# Designing a minibinder for an archaeal HTH bat-type protein

The target is an HTH bat-type domain-containing protein from Archaea, and the sequence here may cover just one domain of it.

Target sequence: MIEGDNMSNRLAELNLRYMQVEFSLETGVNLPGSALPEFFPMCEFITLHERTESGLICYLRLEFSHKDKLKGNYGAIKILEVISQTPNSALVKALAGGPVAMIFSRHEDAWWISPTYLNGNGMMMTIRGTTEGLRRIRTELSALVGNGFSVKLGSESLRSPEFIDLLPQKQRLVLDKAIEMGYYSRPRGCTQRDIAEAMNIKQATVSEHLQSAESKIIHSIGK

The starting binder has 63 residues: MREEQFDEAFLELFERALEFLNNNTPGERAEISYHNDDDEPYVELRTYDADGDVIDIERAEFR

Predicted complex (target, then binder):
Amino acid sequence: MIEGDNMSNRLAELNLRYMQVEFSLETGVNLPGSALPEFFPMCEFITLHERTESGLICYLRLEFSHKDKLKGNYGAIKILEVISQTPNSALVKALAGGPVAMIFSRHEDAWWISPTYLNGNGMMMTIRGTTEGLRRIRTELSALVGNGFSVKLGSESLRSPEFIDLLPQKQRLVLDKAIEMGYYSRPRGCTQRDIAEAMNIKQATVSEHLQSAESKIIHSIGK
Amino acid sequence: MREEQFDEAFLELFERALEFLNNNTPGERAEISYHNDDDEPYVELRTYDADGDVIDIERAEFR
Repeated sequence: MIEGDNMSNRLAELNLRYMQVEFSLETGVNLPGSALPEFFPMCEFITLHERTESGLICYLRLEFSHKDKLKGNYGAIKILEVISQTPNSALVKALAGGPVAMIFSRHEDAWWISPTYLNGNGMMMTIRGTTEGLRRIRTELSALVGNGFSVKLGSESLRSPEFIDLLPQKQRLVLDKAIEMGYYSRPRGCTQRDIAEAMNIKQATVSEHLQSAESKIIHSIGK
Repeated sequence: MREEQFDEAFLELFERALEFLNNNTPGERAEISYHNDDDEPYVELRTYDADGDVIDIERAEFR
């Protein structure tokens, strides 16, 4: 109880900020992570395990076309342990040792939080830290990738503006169509079959994508 | 050359964004982005109040 109150007061004194950084694969072309989407169309940061001299040991969710990708060695990440997997995804413990991850490994005044991921569109990082830490991150990122990144800053979580960008691309396309056709209106403007016909895909596929997207969105609101 | 001028413009707006957020008002946001309208590149800072309304738009052009 008393220790919890002291920790809360210390955190309030740190003047923490949120920063989101986004850059394309082209902007990051010289980074070893730029090749990662060829093997893992989605690489999502879940949580940090520990900082080391070689990088961040963290938990990642990886999506892939074939589980053999989990056996490879990659410049940006080294898979240390497969925690759980399905035919096309896995939760892994990994060493993230690329230059971007090293920026965060060397200092404790700024750290990744969700959503942070790398996919075919590029890198999205959500960062919590002190004003001084965020200033350092910006400067070090500019030295690595030049000036082709965008930044959003705030004193609160920035999760809301990026909800739609957290979805896998296929789910996003189905969700966008559903919204366009009024599926989420009251009363509903269409059925899932209507969406399936409009997109020339099976109704079961629409159902699976919408349920997954809804679950992700609802769970991100609660966190 | 252009990259150096871009970095200076970005840093200038980044520091102003941090200064804007210094009051620690929940909900206030700042966004910094690169634009190139009609071959006229610039970096833009947008600041938002707690209600989400744009307070200010500032541009830093570079050559």

The target's site combines a helix bearing T131, L134, R135, R138 and S142, a loop with N147 and F149, and a strand from S150 to G154, with R17 and M19 nearby. The binder lays its first helix across this surface and pairs its first strand with the target's, through backbone hydrogen bonds from binder A30 and I32 to target L153 and V151.

Every structure and outcome here comes from computer prediction, with nothing measured in an assay. Each candidate carries one or two swaps in the binder and is compared with the baseline, the best design so far.

## The strand edge

What does E31I do, where the binder's strand glutamate lies against target K152? Predicted affinity is lower, and the candidate cannot be placed reliably on the target. A glutamate may suit the lysine's positive charge better than isoleucine does, though the uncertain structure leaves this open.

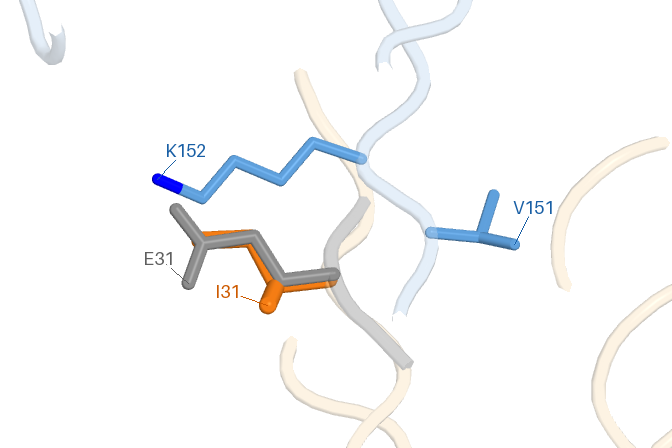
E31I near target V151 and K152, with the variant laid onto the earlier pose; close-ups show the old side chain in gray, the new in orange and target residues in blue. Throughout, dashed lines are the polar contacts of just the one model drawn; the discussion ignores those that don't recur across predictions.

## The helix face

How does F10Q fare, replacing a helix ring that rests against target R138, F149 and V151? Predicted affinity is much higher, and this becomes the baseline. The glutamine hydrogen-bonds to R138 and still contacts F149, although binder L18 loses touch with target T131. Beside a charged arginine, a polar partner probably serves better than a ring.

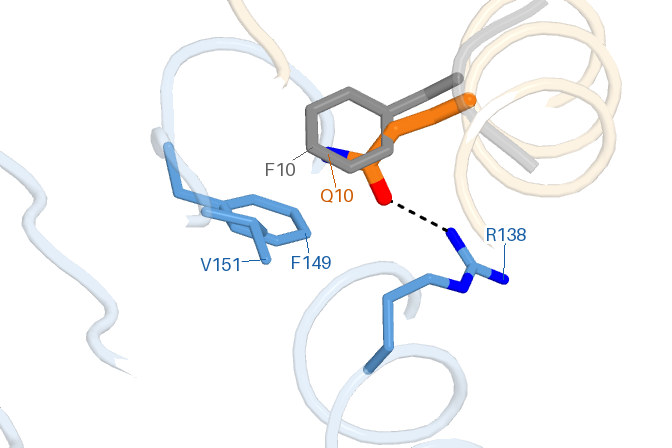
F10Q with target R138, F149 and V151.

What about F14L, at a helix residue nestled among target M19, L134, R135, R138, V151 and L153? The swap is expected to hurt. Leucine reaches only the two arginines, so it seems too small to fill the hydrophobic pocket beside them.

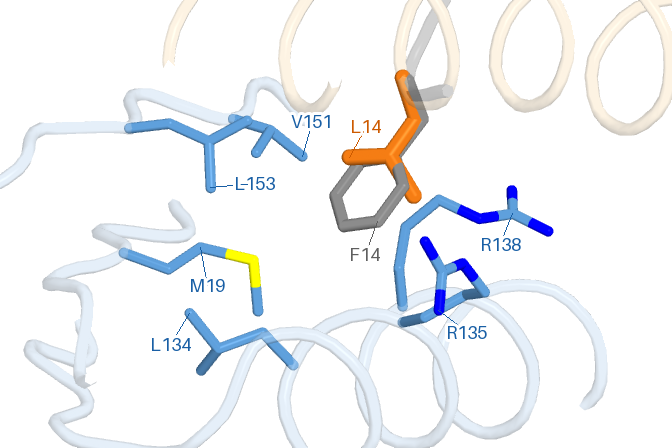
F14L amid target M19, L134, R135, R138, V151 and L153.

What follows from L11A+S33T, when helix residue L11 leans on target R138 and strand residue S33 has no lasting contact? The pair is predicted to improve binding, and both swaps join the baseline. A11 only grazes R138 and T33 brushes target S150, while binder L18 regains target T131 and binder Y34 meets target G148. Less bulk beside R138 or threonine's preference for strands could be responsible; the two effects cannot be separated.

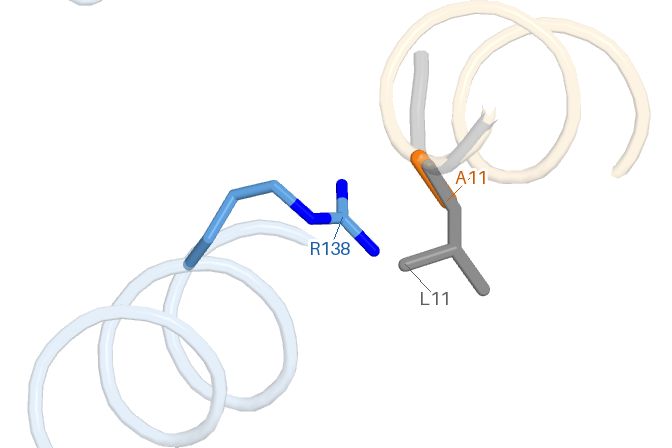
L11A beside target R138.

Next comes F6W+A11E: what happens when helix residue F6, touching target G146, N147 and F149, and A11, at the fringe of R138, both grow? Predicted affinity decreases. W6 keeps only N147, and E11 lies against R138 without forming a salt bridge. Tryptophan may fit the loop poorly, or position 11 may prefer a small residue.

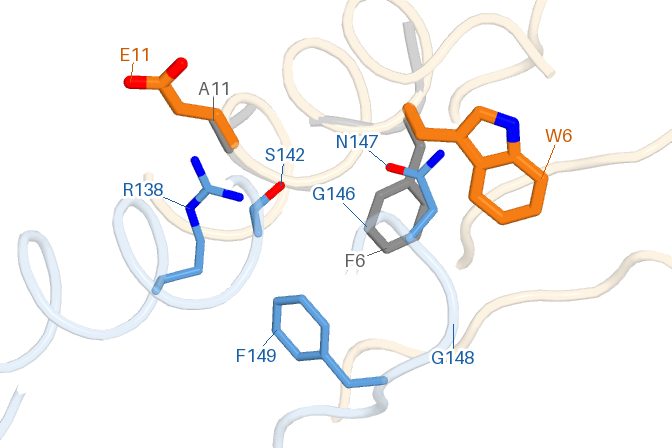
F6W+A11E with target R138, S142 and the loop from G146 to F149.

How does F14D+R29K turn out, changing the pocket phenylalanine and a strand arginine that skims target L153? It is computed to be strongly unfavorable, and no dependable bound structure emerges. Putting a charge in a hydrophobic pocket is the likelier cause, though R29K may contribute.

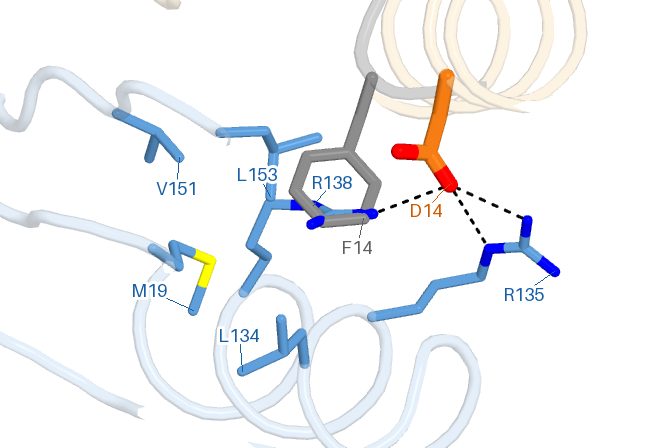
F14D with target M19, L134, R135, R138, V151 and L153.

And F6L+Q10R, where F6 lies along the target loop and Q10 hydrogen-bonds to target R138 and the F149 backbone? Predicted affinity is lower. R10 hydrogen-bonds to target S142, N147 and the loop backbone, but brings its positive charge close to R138, while L6 hardly reaches N147. Repulsion, lost packing or both may outweigh the new bonds.

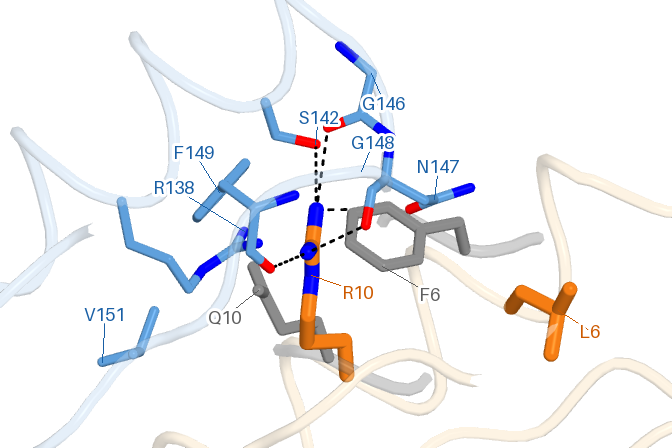
F6L+Q10R with target R138, S142, G146 to F149 and V151.

## The loop and strand pairing

What comes of N24L+E31L, given that loop residue N24 hydrogen-bonds to target R17 and E31 flanks K152? The pair is predicted to impair binding severely. L24 makes no lasting contact, although binder N22 picks up a bond to R17. L31 still touches K152, and binder F6 loses target G146 and F149. Both swaps put a hydrocarbon beside a positive charge, which plausibly explains the drop.

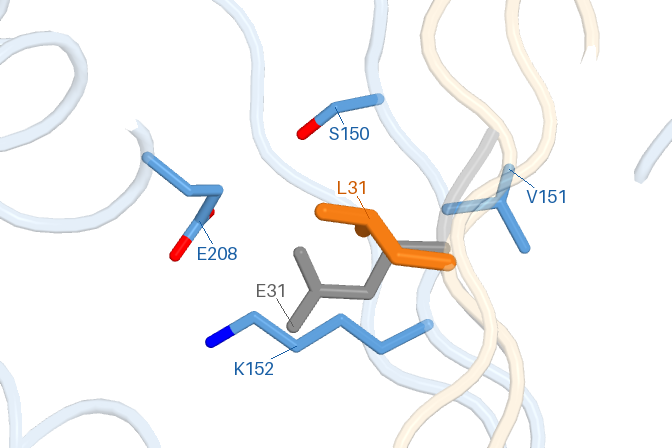
E31L near target S150, V151, K152 and E208, with the old binder laid onto the new pose.

What does A30F do to a strand position whose backbone pairs with target L153? It is expected to hurt. The pairing survives and the ring touches L153, but binder L21 loses that same leucine and binder N24 loses its bond to target R17. The ring appears to crowd out its neighbors.

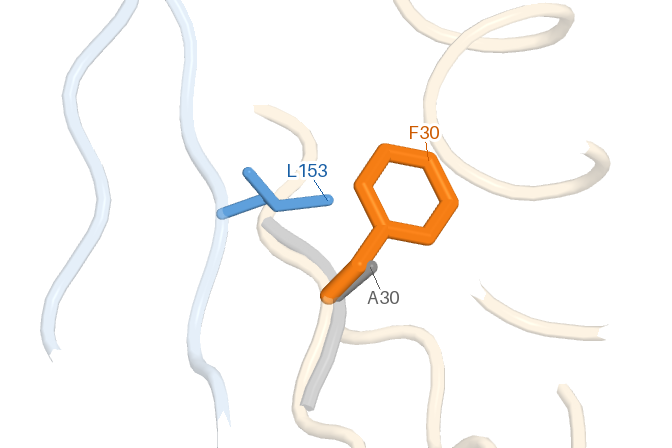
A30F beside target L153.

## The middle and end of the helix

What is the effect of F14D+N22T, altering the pocket residue and a helix asparagine in faint contact with target R17? Predicted affinity falls sharply, and the binder's placement is uncertain. Both F14D candidates behave alike despite different companion swaps, which points to the aspartate, although it is never tested alone.

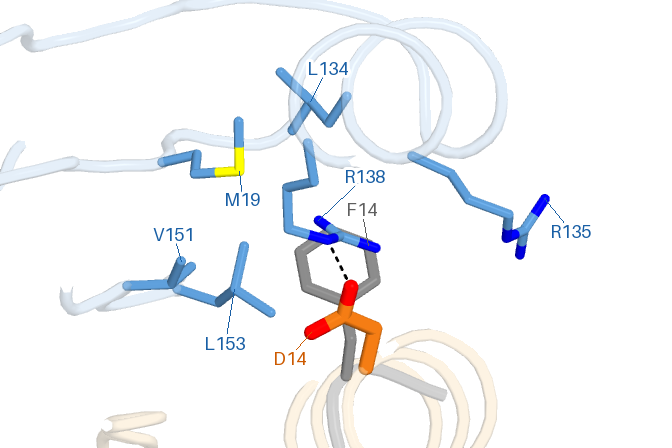
F14D among target M19, L134, R135, R138, V151 and L153.

How does F14L fare now that the baseline includes L11A+S33T, with F14 in the same pocket? Predicted affinity is again lower. Leucine reaches target L153 as well as R135 and R138, and binder L18 gains R135, but M19, L134 and V151 go untouched. The pocket seems to need the larger ring.

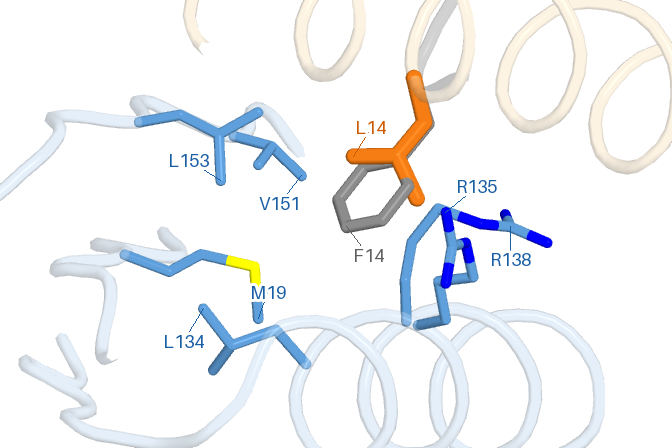
F14L with target M19, L134, R135, R138, V151 and L153.

## The rim of the interface

What about E28A+Y34I, where loop residue E28 skims target L153, G154 and S155, and strand residue Y34 rests on N147 and G148? This candidate is computed to be favorable and becomes the baseline. A28 still brushes G154 and S155, and I34 keeps N147. Binder N22 gains a hydrogen bond to target R17, but binder L21 loses its backbone bond there, and F6 loses G146 and F149. These contacts do not explain the gain; isoleucine's liking for strands is one possibility.

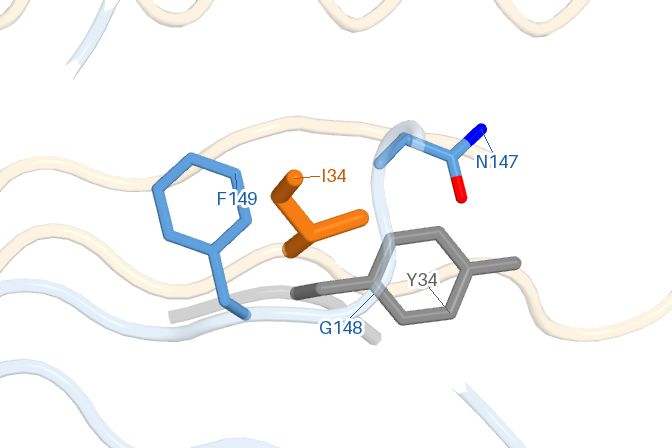
Y34I with target N147, G148 and F149.

What happens with E3D, early in the helix, where the glutamate just reaches target N147? Predicted affinity is essentially unchanged, and the baseline stays. The aspartate hydrogen-bonds to N147, but such a peripheral bond may merely replace one with water.

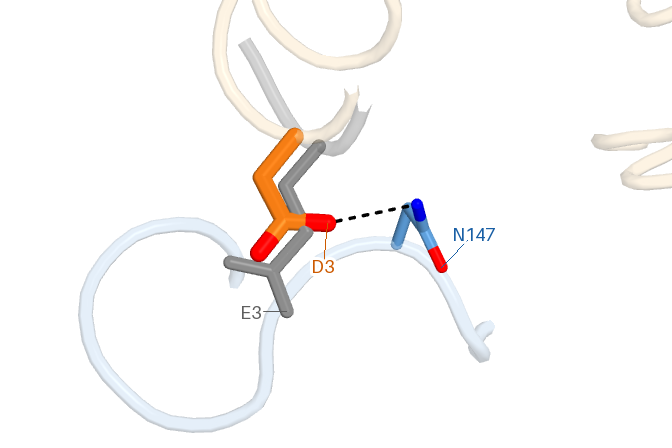
E3D beside target N147.

How does A28Q compare, at the loop alanine that grazes target G154 and S155? Predicted affinity decreases. Q28 forms a backbone-to-backbone hydrogen bond with S155, so the contacts offer no clear reason. A long side chain may simply suit this loop less well.

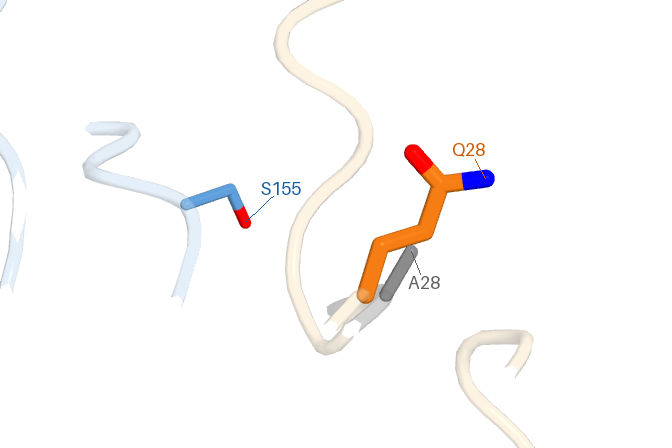
A28Q beside target S155.

What does F6L+E31T bring, with F6 against target N147 and E31 against K152? It is predicted to impair binding. Both new residues keep those partners, but binder Q10 loses its bond to the target's F149 backbone. That loss, or removing the negative charge near K152, may be the cost.

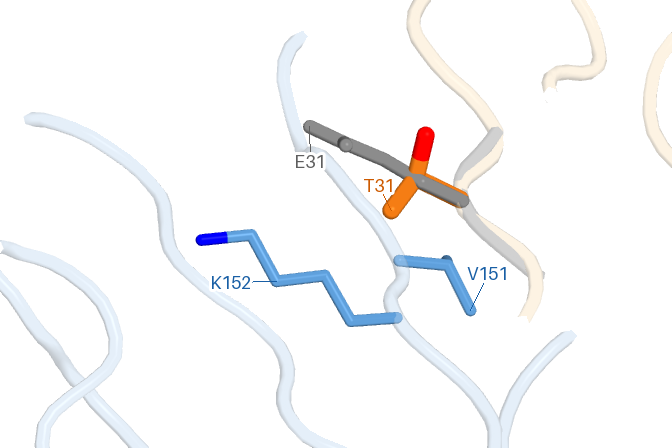
E31T with target V151 and K152, the old binder laid onto the new pose.

What results from A11S+L21I, where A11 borders target R138 and helix residue L21 sits against R17, L153 and G154? Predicted affinity is far lower. S11 still only grazes R138, and I21 keeps leucine's partners and adds S155. Binder E3 and L18 gain contacts, while Q10 no longer lies against R138. The contacts scarcely account for so large a drop, but both new residues favor helices less than the old ones.

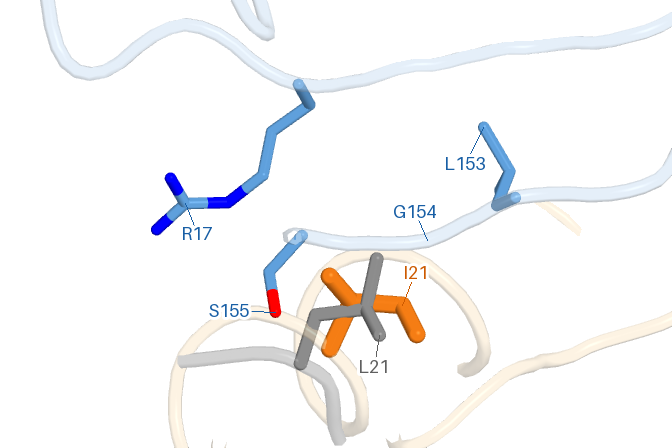
L21I with target R17, L153, G154 and S155.

## What this target wants

The best design carries F10Q+L11A+E28A+S33T+Y34I. Its predicted affinity is far higher than the start's, and its interface is modelled with confidence.

Final sequence: MREEQFDEAQAELFERALEFLNNNTPGARAEITIHNDDDEPYVELRTYDADGDVIDIERAEFR

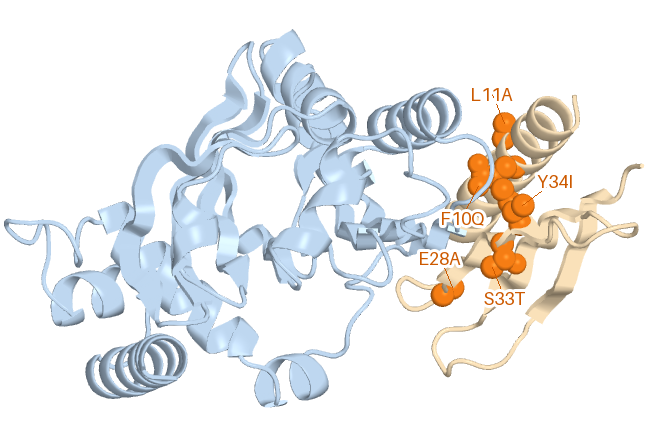
The final complex, with the target in pale blue, the binder in pale orange and side chains that differ from the start as orange spheres.

The predictions favor phenylalanine at binder position 14, filling the hydrophobic pocket, and a neutral glutamine at 10, hydrogen-bonding to target R138 and the F149 backbone. Binder D7 and E15 form salt bridges with target R138 and R135, though neither is varied here.

Along the strand, the predictions favor backbone pairing at binder positions 30 and 32, with a small alanine at 30 and glutamate at 31 beside target K152. Alanine also suits 28. Support for binder F6, A11, L21, N24, T33 and I34 is less direct, since it comes only from paired swaps.

The predictions argue against shrinking or charging position 14, adding bulk at 30 and replacing E31, and more tentatively against a positive charge beside target R138. Extra hydrogen bonds or contacts alone do not guarantee higher predicted affinity.